Side-chain changes in a nanobody designed against an Fe-S oxidoreductase

The surface of the Fe-S oxidoreductase covered by the binder comprised two short strands, the loop between them and neighboring helices, and it carried several arginines. The binder was a nanobody (VHH). All structures were predicted, and every outcome was computed from them rather than measured.

Target sequence: MKRMLFDSPVSRLGYLYANLVGLVWGSIWSTGRVQRRNGLWIFTGMPNWTFGRGGSCVGGCYLTGTNVSDDVLEHEAVHKRQWQRYGMLFPLFYLAAGTNPLKNRFEIEAGLEKGGYIRPARRGRQ

Starting nanobody: QVQLVESGGGSVQAGGSLRLSCAASGSTHTIAVMGWFRQAPGKEREGVAALDTDFLFTYYANSVKGRFTVSLDNAKNTVYLQMNSLKPEDTALYYCAASKYDDGSYLSEKLYDYWGQGTQVTVSA

Predicted complex (target, then binder):
Amino acid sequence: MKRMLFDSPVSRLGYLYANLVGLVWGSIWSTGRVQRRNGLWIFTGMPNWTFGRGGSCVGGCYLTGTNVSDDVLEHEAVHKRQWQRYGMLFPLFYLAAGTNPLKNRFEIEAGLEKGGYIRPARRGRQ
Amino acid sequence: QVQLVESGGGSVQAGGSLRLSCAASGSTHTIAVMGWFRQAPGKEREGVAALDTDFLFTYYANSVKGRFTVSLDNAKNTVYLQMNSLKPEDTALYYCAASKYDDGSYLSEKLYDYWGQGTQVTVSA
Repeated sequence: MKRMLFDSPVSRLGYLYANLVGLVWGSIWSTGRVQRRNGLWIFTGMPNWTFGRGGSCVGGCYLTGTNVSDDVLEHEAVHKRQWQRYGMLFPLFYLAAGTNPLKNRFEIEAGLEKGGYIRPARRGRQ
Repeated sequence: QVQLVESGGGSVQAGGSLRLSCAASGSTHTIAVMGWFRQAPGKEREGVAALDTDFLFTYYANSVKGRFTVSLDNAKNTVYLQMNSLKPEDTALYYCAASKYDDGSYLSEKLYDYWGQGTQVTVSA
């Protein structure tokens, strides 16, 4: 069962569907250029109501206003990997892991410092 | 930082097959493109095959189309180069490469930021 649902053709199809959703949503609302960086399709200049907190990762698409530092993109690339592994089950697992990002295992895996949830120990990078 | 380690090189007779592997470690989630390059003695390094990590589209040099296949195991962060119908002119040091950026120049060295040390492939007549 787990091999059929995780890191599988099924989860890959879910990831690709999430890519479609992100590409459509980003294309409708983005005022910036679409670019491919750090393994992500990046949409900037999005209205604040179209994404959560500092930005949203939907599949391999990162939707944000201006929040594109290298640390944030590295953090969001881990969310892309989570989408690839879990497919469309990822939003359910994310919700089940809780609403506090400091205790959510998916946010911890992506790096709380890089995601901007805690202050970085070494300033010199974004 | 991304580290790349190639394996699978060796000697084989013409017409034979080899499969090269390239294991990626470190910040592998930031990789947009992976590719294979080769350098024969006395020649410039040339692109052989590449793929994007998002949609897994593949790109090949004309000299290897139909004989070589590049693939990615995303769970293992490993890219493979299956080389079939090998010829003596395929003899070279084969390198794995990766980039955080995708500007469409998949067989150009300039796209790639990270490189492995290479694995030797020798094809005897």

Numbering is sequential along each chain and follows no antibody scheme. In the starting model, all three binding loops (CDR1, CDR2 and CDR3) met the target's strand and loop segment from Arg36 to Trp41. CDR1 also reached the target helix bearing Ala77 and Arg81, and CDR2 the helix bearing Arg12 and Tyr15. Each step changed the best design so far, and its changes were carried forward only if the variant ranked higher.

1. Thr30Ile and Ala32Gly, both in CDR1, ranked lower than the starting design. Binder Thr30 had rested against target Asn38 and made a backbone hydrogen bond with Gly39, while binder Ala32 lay on target Arg36. The variant could not be placed reliably. Glycine removes a methyl group and loosens the backbone, which may have contributed.

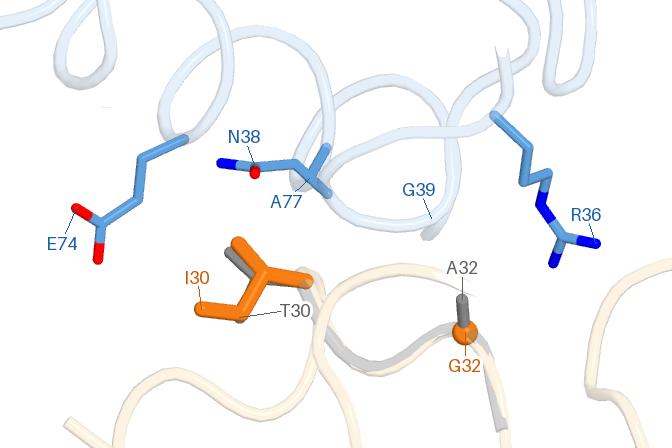
Thr30Ile and Ala32Gly laid onto the earlier pose, with old side chains gray, new ones orange and target residues, including Arg36, Asn38 and Gly39, blue. Only one of the repeated predictions is pictured each time, with dashes for its possible hydrogen bonds; the discussion ignores those that don't recur across predictions.

2. With Phe55Ile in CDR2 and Tyr101Phe in CDR3, the modelled interaction got weaker. Binder Phe55 had contacted target Leu16, and binder Tyr101 target Arg37. One change removed an aromatic ring and the other a hydroxyl, but the resulting pose was too uncertain to show which mattered.

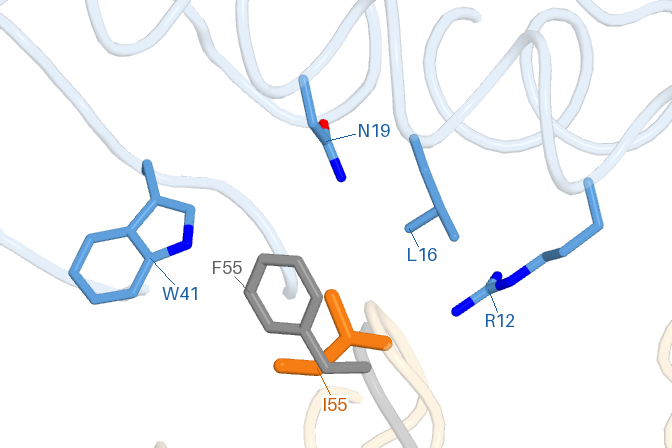
Phe55Ile beside target Arg12, Leu16, Asn19 and Trp41.

3. Phe55Thr and Lys100Met were predicted to diminish binding greatly. Binder Lys100 had shared a backbone hydrogen bond with target Asn38, which methionine could in principle keep, whereas threonine offered target Leu16 much less hydrophobic surface than phenylalanine. No dependable pose emerged to test either idea.

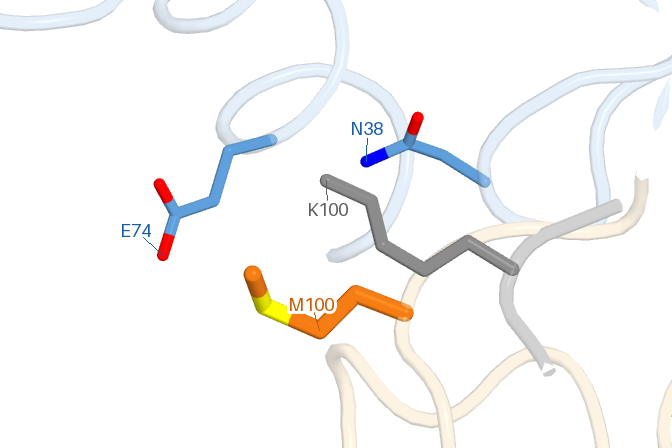
Lys100Met with target Asn38 and Glu74.

4. The variant carrying Ser27Glu and Phe55Leu ranked far lower. Binder Ser27 had only grazed target Glu74, and the new contacts were unresolved. A glutamate there might have been repelled by the like charge, and the binder again lacked the ring that had met target Leu16.

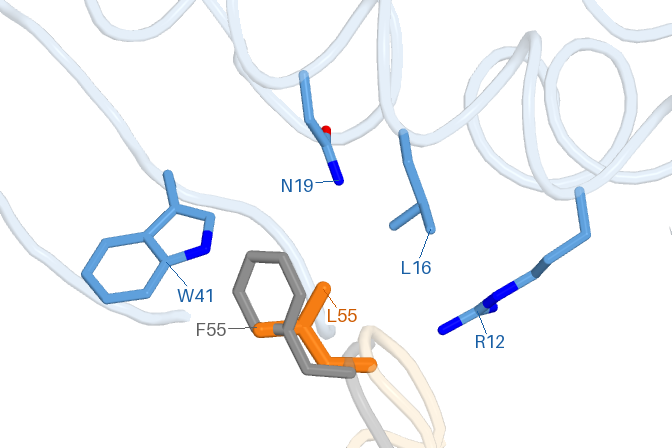
Phe55Leu near target Arg12, Leu16, Asn19 and Trp41.

5. Asp52Arg and Asp54Tyr, in CDR2, made the modelled interaction much weaker. Binder Asp54 had hydrogen-bonded to target Tyr15 and Trp41, and through its backbone to Arg12. It also lay against target Arg36, which binder Asp52 just reached. The variant's placement was doubtful, but losing both acids and adding a positive charge plausibly suited this basic patch poorly.

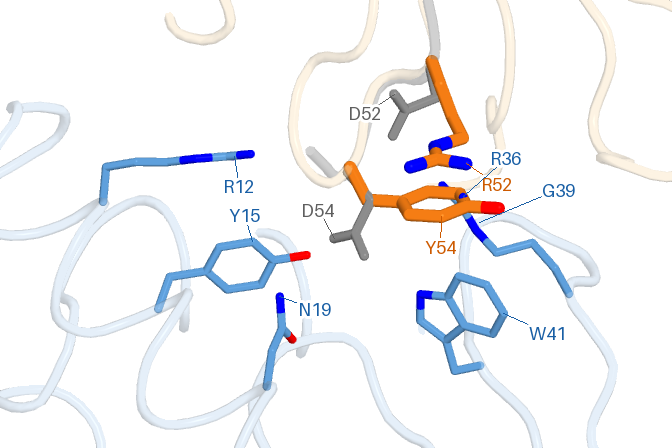
Asp52Arg and Asp54Tyr overlaid on the earlier pose, among target Arg12, Tyr15, Arg36 and Trp41.

6. After Ile31Leu and Leu56Arg, the nanobody was predicted to bind far more weakly. Binder Ile31 had brushed target Gly39 and Lys80, and binder Leu56 target Arg12. No trustworthy pose was obtained. Repulsion between arginines was possible, but such marginal contacts did not explain so large a drop.

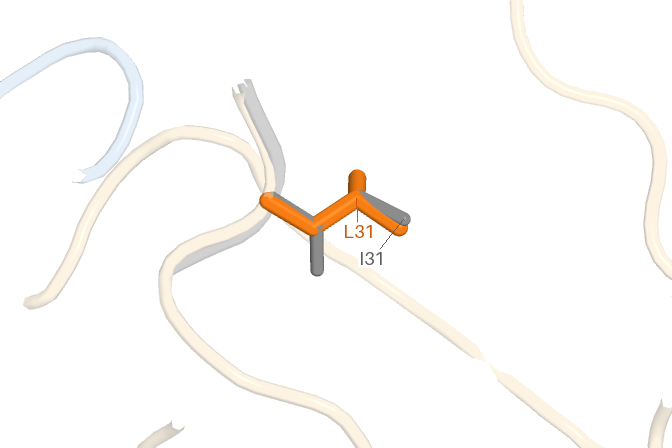
Ile31Leu laid onto the earlier pose, with no target residue close enough to be drawn.

7. Thr30Leu, made alone, ranked lower. Binder Thr30 had sat against target Asn38 with its backbone bonded to target Gly39. Where the larger, nonpolar leucine settled was unclear, so the contacts gave no explanation. The starting sequence remained the best design so far.

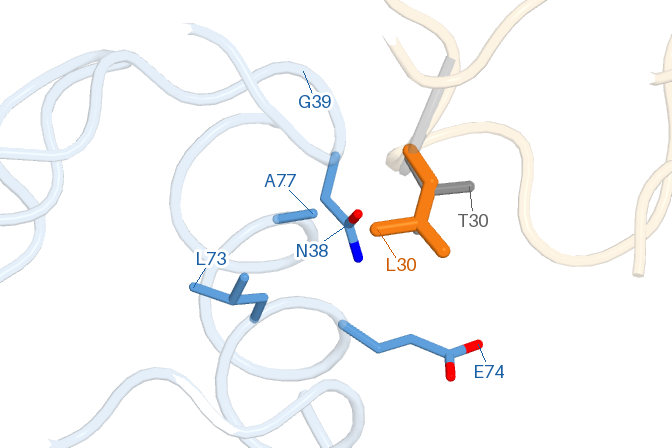
Thr30Leu superimposed on the earlier pose, near target Asn38, Gly39 and Ala77.

8. Tyr101Asp was predicted to boost binding and was carried forward. Like the tyrosine, binder Asp101 lay against target Arg37, but it added a hydrogen bond to the backbone of target Asn38. A short acid probably suited this site beside an arginine. Elsewhere, binder Asp52 gained a salt bridge with target Arg36, binder Asp54 a hydrogen bond to target Asn19, and framework Asn74 a contact with target Arg12. Binder His29 and Ala75 lost touch with target Val78 and Asp7, respectively.

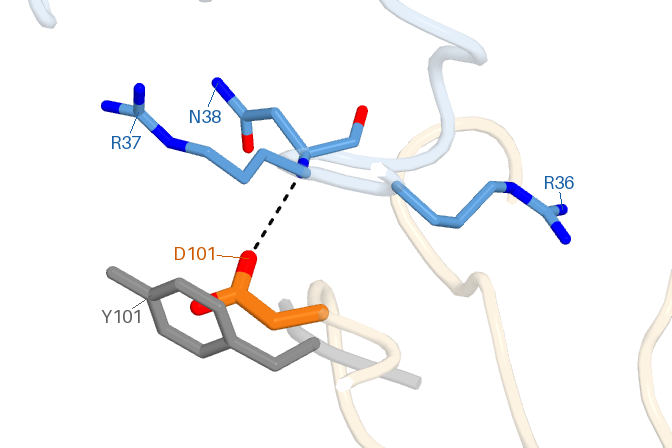
Tyr101Asp alongside target Arg36, Arg37 and Asn38.

9. Thr30Leu combined with Lys100Asn ranked far below the best design so far. In that design, binder Thr30 made a backbone hydrogen bond with target Gly39. Binder Lys100 made such bonds with target Asn38 and Gly39, and added packing and further hydrogen bonding at Asn38. Both changes could have disturbed the hold on this loop, although the new arrangement was uncertain.

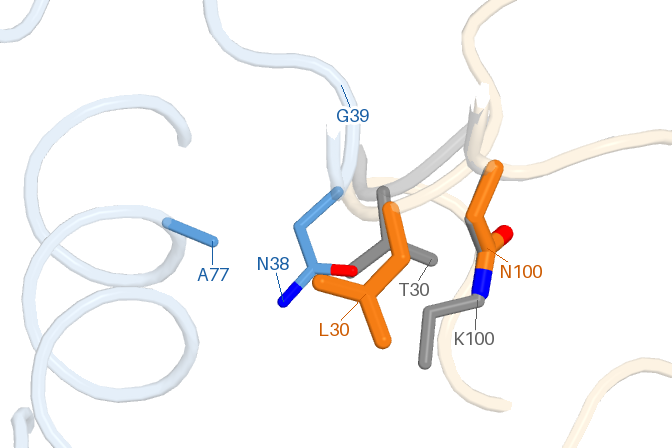
Thr30Leu and Lys100Asn with target Asn38, Gly39 and Ala77.

10. His29Lys and Asp101Glu weakened the modelled interaction sharply. Binder His29 had leaned on target Ala77 and Arg81, with its backbone bonded to target Lys80. The variant had no reliable pose. Lysine may have been repelled by target Arg81, or glutamate may have been too long to keep the bond to target Asn38.

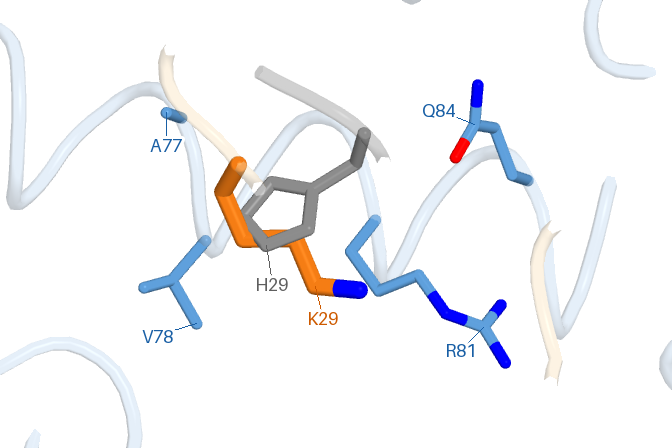
His29Lys beside target Ala77, Val78, Arg81 and Gln84.

11. The reversion Asp101Tyr, together with Lys110Asn, ranked lower. Binder Tyr101 still met target Arg37 but lacked the hydrogen bond to Asn38, and binder position 110 had no consistent contact before or after. The contacts gained with target Asn19 and Arg12 in step 8 disappeared, those with Val78 and Leu16 returned, and the backbone of binder Ala32 bonded to target Arg36. The result fitted a preference for aspartate at position 101.

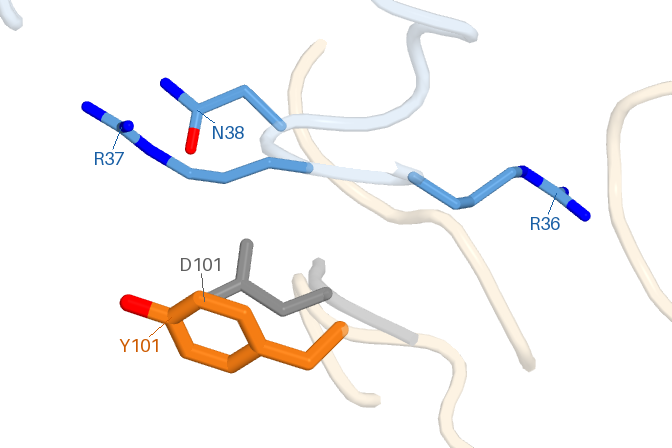
Asp101Tyr next to target Arg36, Arg37 and Asn38.

12. With Asp101Leu and Asp102Tyr, the design was predicted to bind much more weakly. Binder Asp101 had engaged target Arg37 and Asn38, while binder Asp102 lay along target Arg36, joined backbone to backbone. The new contacts could not be assigned, but removing both negative charges opposite adjacent arginines was a plausible cost.

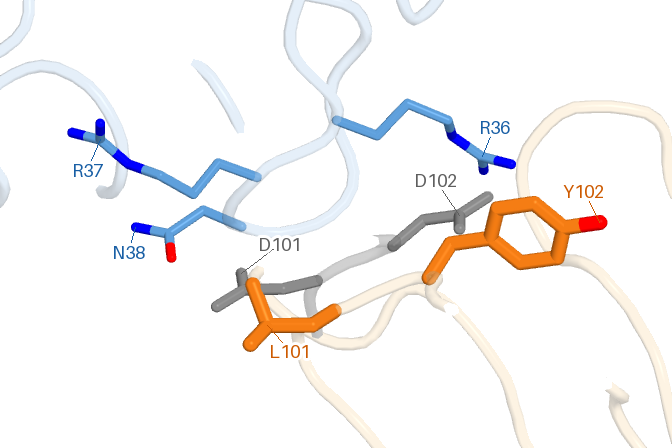
Asp101Leu and Asp102Tyr with target Arg36, Arg37 and Asn38.

13. Asp52Leu and Asp54Ser ranked far lower. Both binder aspartates had formed salt bridges with target Arg36, and Asp54 had also hydrogen-bonded to target Tyr15, Asn19 and Trp41. The pose was indeterminate, but neither replacement can form a salt bridge. As in step 5, this suggested a need for at least one of the acids.

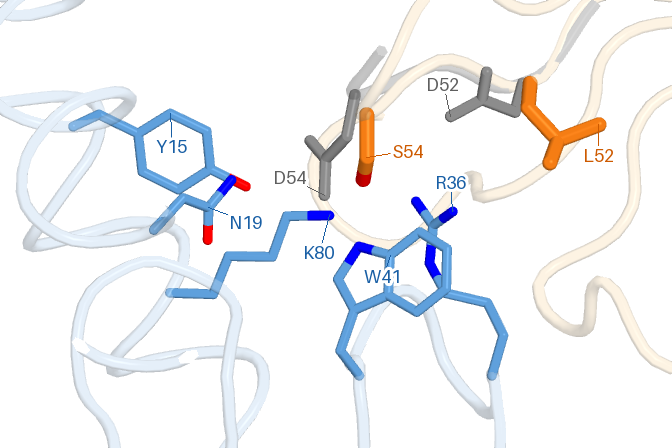
Asp52Leu and Asp54Ser laid onto the earlier pose, among target Tyr15, Asn19, Arg36 and Trp41.

14. His29Ser and Phe55Ile were predicted to diminish binding substantially. Binder His29 had covered target Ala77 and Arg81, and binder Phe55 by now rested on target Leu23 and Trp41. Smaller side chains may have filled these sites less well than the rings, though the variant was not placed with confidence.

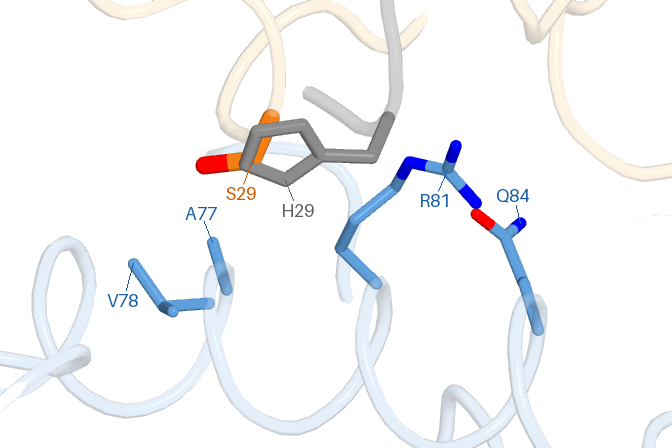
His29Ser near target Ala77, Val78, Arg81 and Gln84.

15. With His29Tyr and Thr30Leu, the modelled interaction got stronger, and both changes were kept. Binder Tyr29 preserved the histidine's contacts with target Ala77, Lys80 and Arg81 and also reached Val78. Binder Leu30 retained the backbone bond with target Gly39 and added packing against Asn38. Since Thr30Leu alone had ranked lower in step 7, the larger ring was the likelier contributor, but that step used an earlier design and His29Tyr was never tested alone.

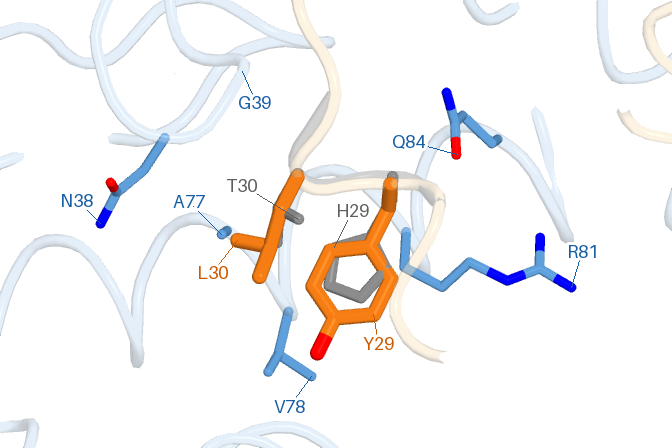
His29Tyr and Thr30Leu with target Asn38, Gly39, Ala77, Val78 and Arg81.

16. Asp54Thr and Asp102Tyr ranked far below the best design so far. Binder Thr54 touched target Trp41 and bonded through its backbone to Asn19, but lacked the aspartate's salt bridge with target Arg36 and hydrogen bonds to Tyr15 and Trp41. Binder Ala32 and Thr53 also lost contact with target Arg36. Binder Tyr102 kept the packing and backbone bond of Asp102, which pointed to position 54 as the more probable cause.

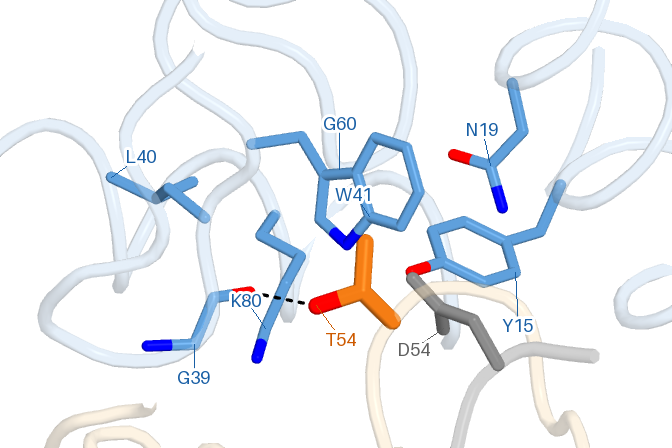
Asp54Thr among target Tyr15, Asn19, Trp41 and Lys80.

17. After Ala32Ser and Phe57Pro, the nanobody was predicted to bind more tightly, and both changes were retained. Binder Ser32 stayed against target Arg36, added a backbone hydrogen bond to it and also bonded to the backbone of target Gly39. Binder Asp52 and Asp54 gained packing against target Trp41. Binder position 57 made no lasting contact in either form. The serine hydroxyl offered the more direct explanation, although proline might have helped by stiffening CDR2.

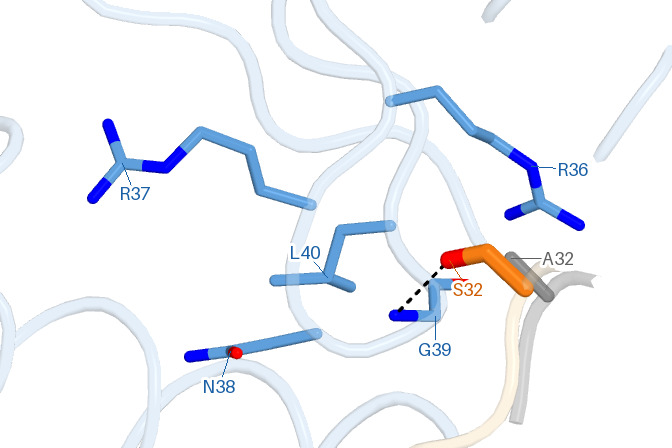
Ala32Ser beside target Arg36, Arg37, Asn38, Gly39 and Leu40.

The best design overall came from step 17 and carried His29Tyr, Thr30Leu, Ala32Ser, Phe57Pro and Tyr101Asp. It ranked far higher than the start, and its interface was predicted with moderate confidence.

Final nanobody: QVQLVESGGGSVQAGGSLRLSCAASGSTYLISVMGWFRQAPGKEREGVAALDTDFLPTYYANSVKGRFTVSLDNAKNTVYLQMNSLKPEDTALYYCAASKDDDGSYLSEKLYDYWGQGTQVTVSA

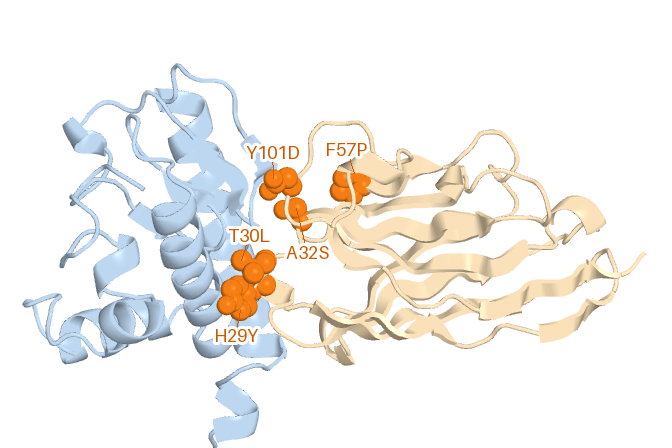
The final complex, with the target pale blue, the binder pale orange and the side chains that differ from the start as orange spheres.

Overall, the predictions favored short acidic side chains facing the target's arginines. Binder Asp52 and Asp54 paired with target Arg36, with Asp54 also bonding to target Tyr15, Asn19 and Trp41, and binder Asp101 met target Arg37 and Asn38. The binder backbone at positions 30, 100 and 102 held the target's strand and loop, supported by a small, polar serine at 32. Aromatic rings were favored on the flanks: binder Tyr29, accompanied by Leu30, on target Ala77, Val78 and Arg81, and binder Phe55 on target Leu23 and Trp41.

The predictions disfavored removing the acids at binder positions 52, 54 and 101, replacing the rings at 29 and 55 with nonaromatic side chains, substituting Lys100, placing positive charges near the target's arginines, and using Leu30 without Tyr29. Most of these preferences were inferred from paired changes, and only the gain from Asp101 and the loss from Leu30 alone were isolated.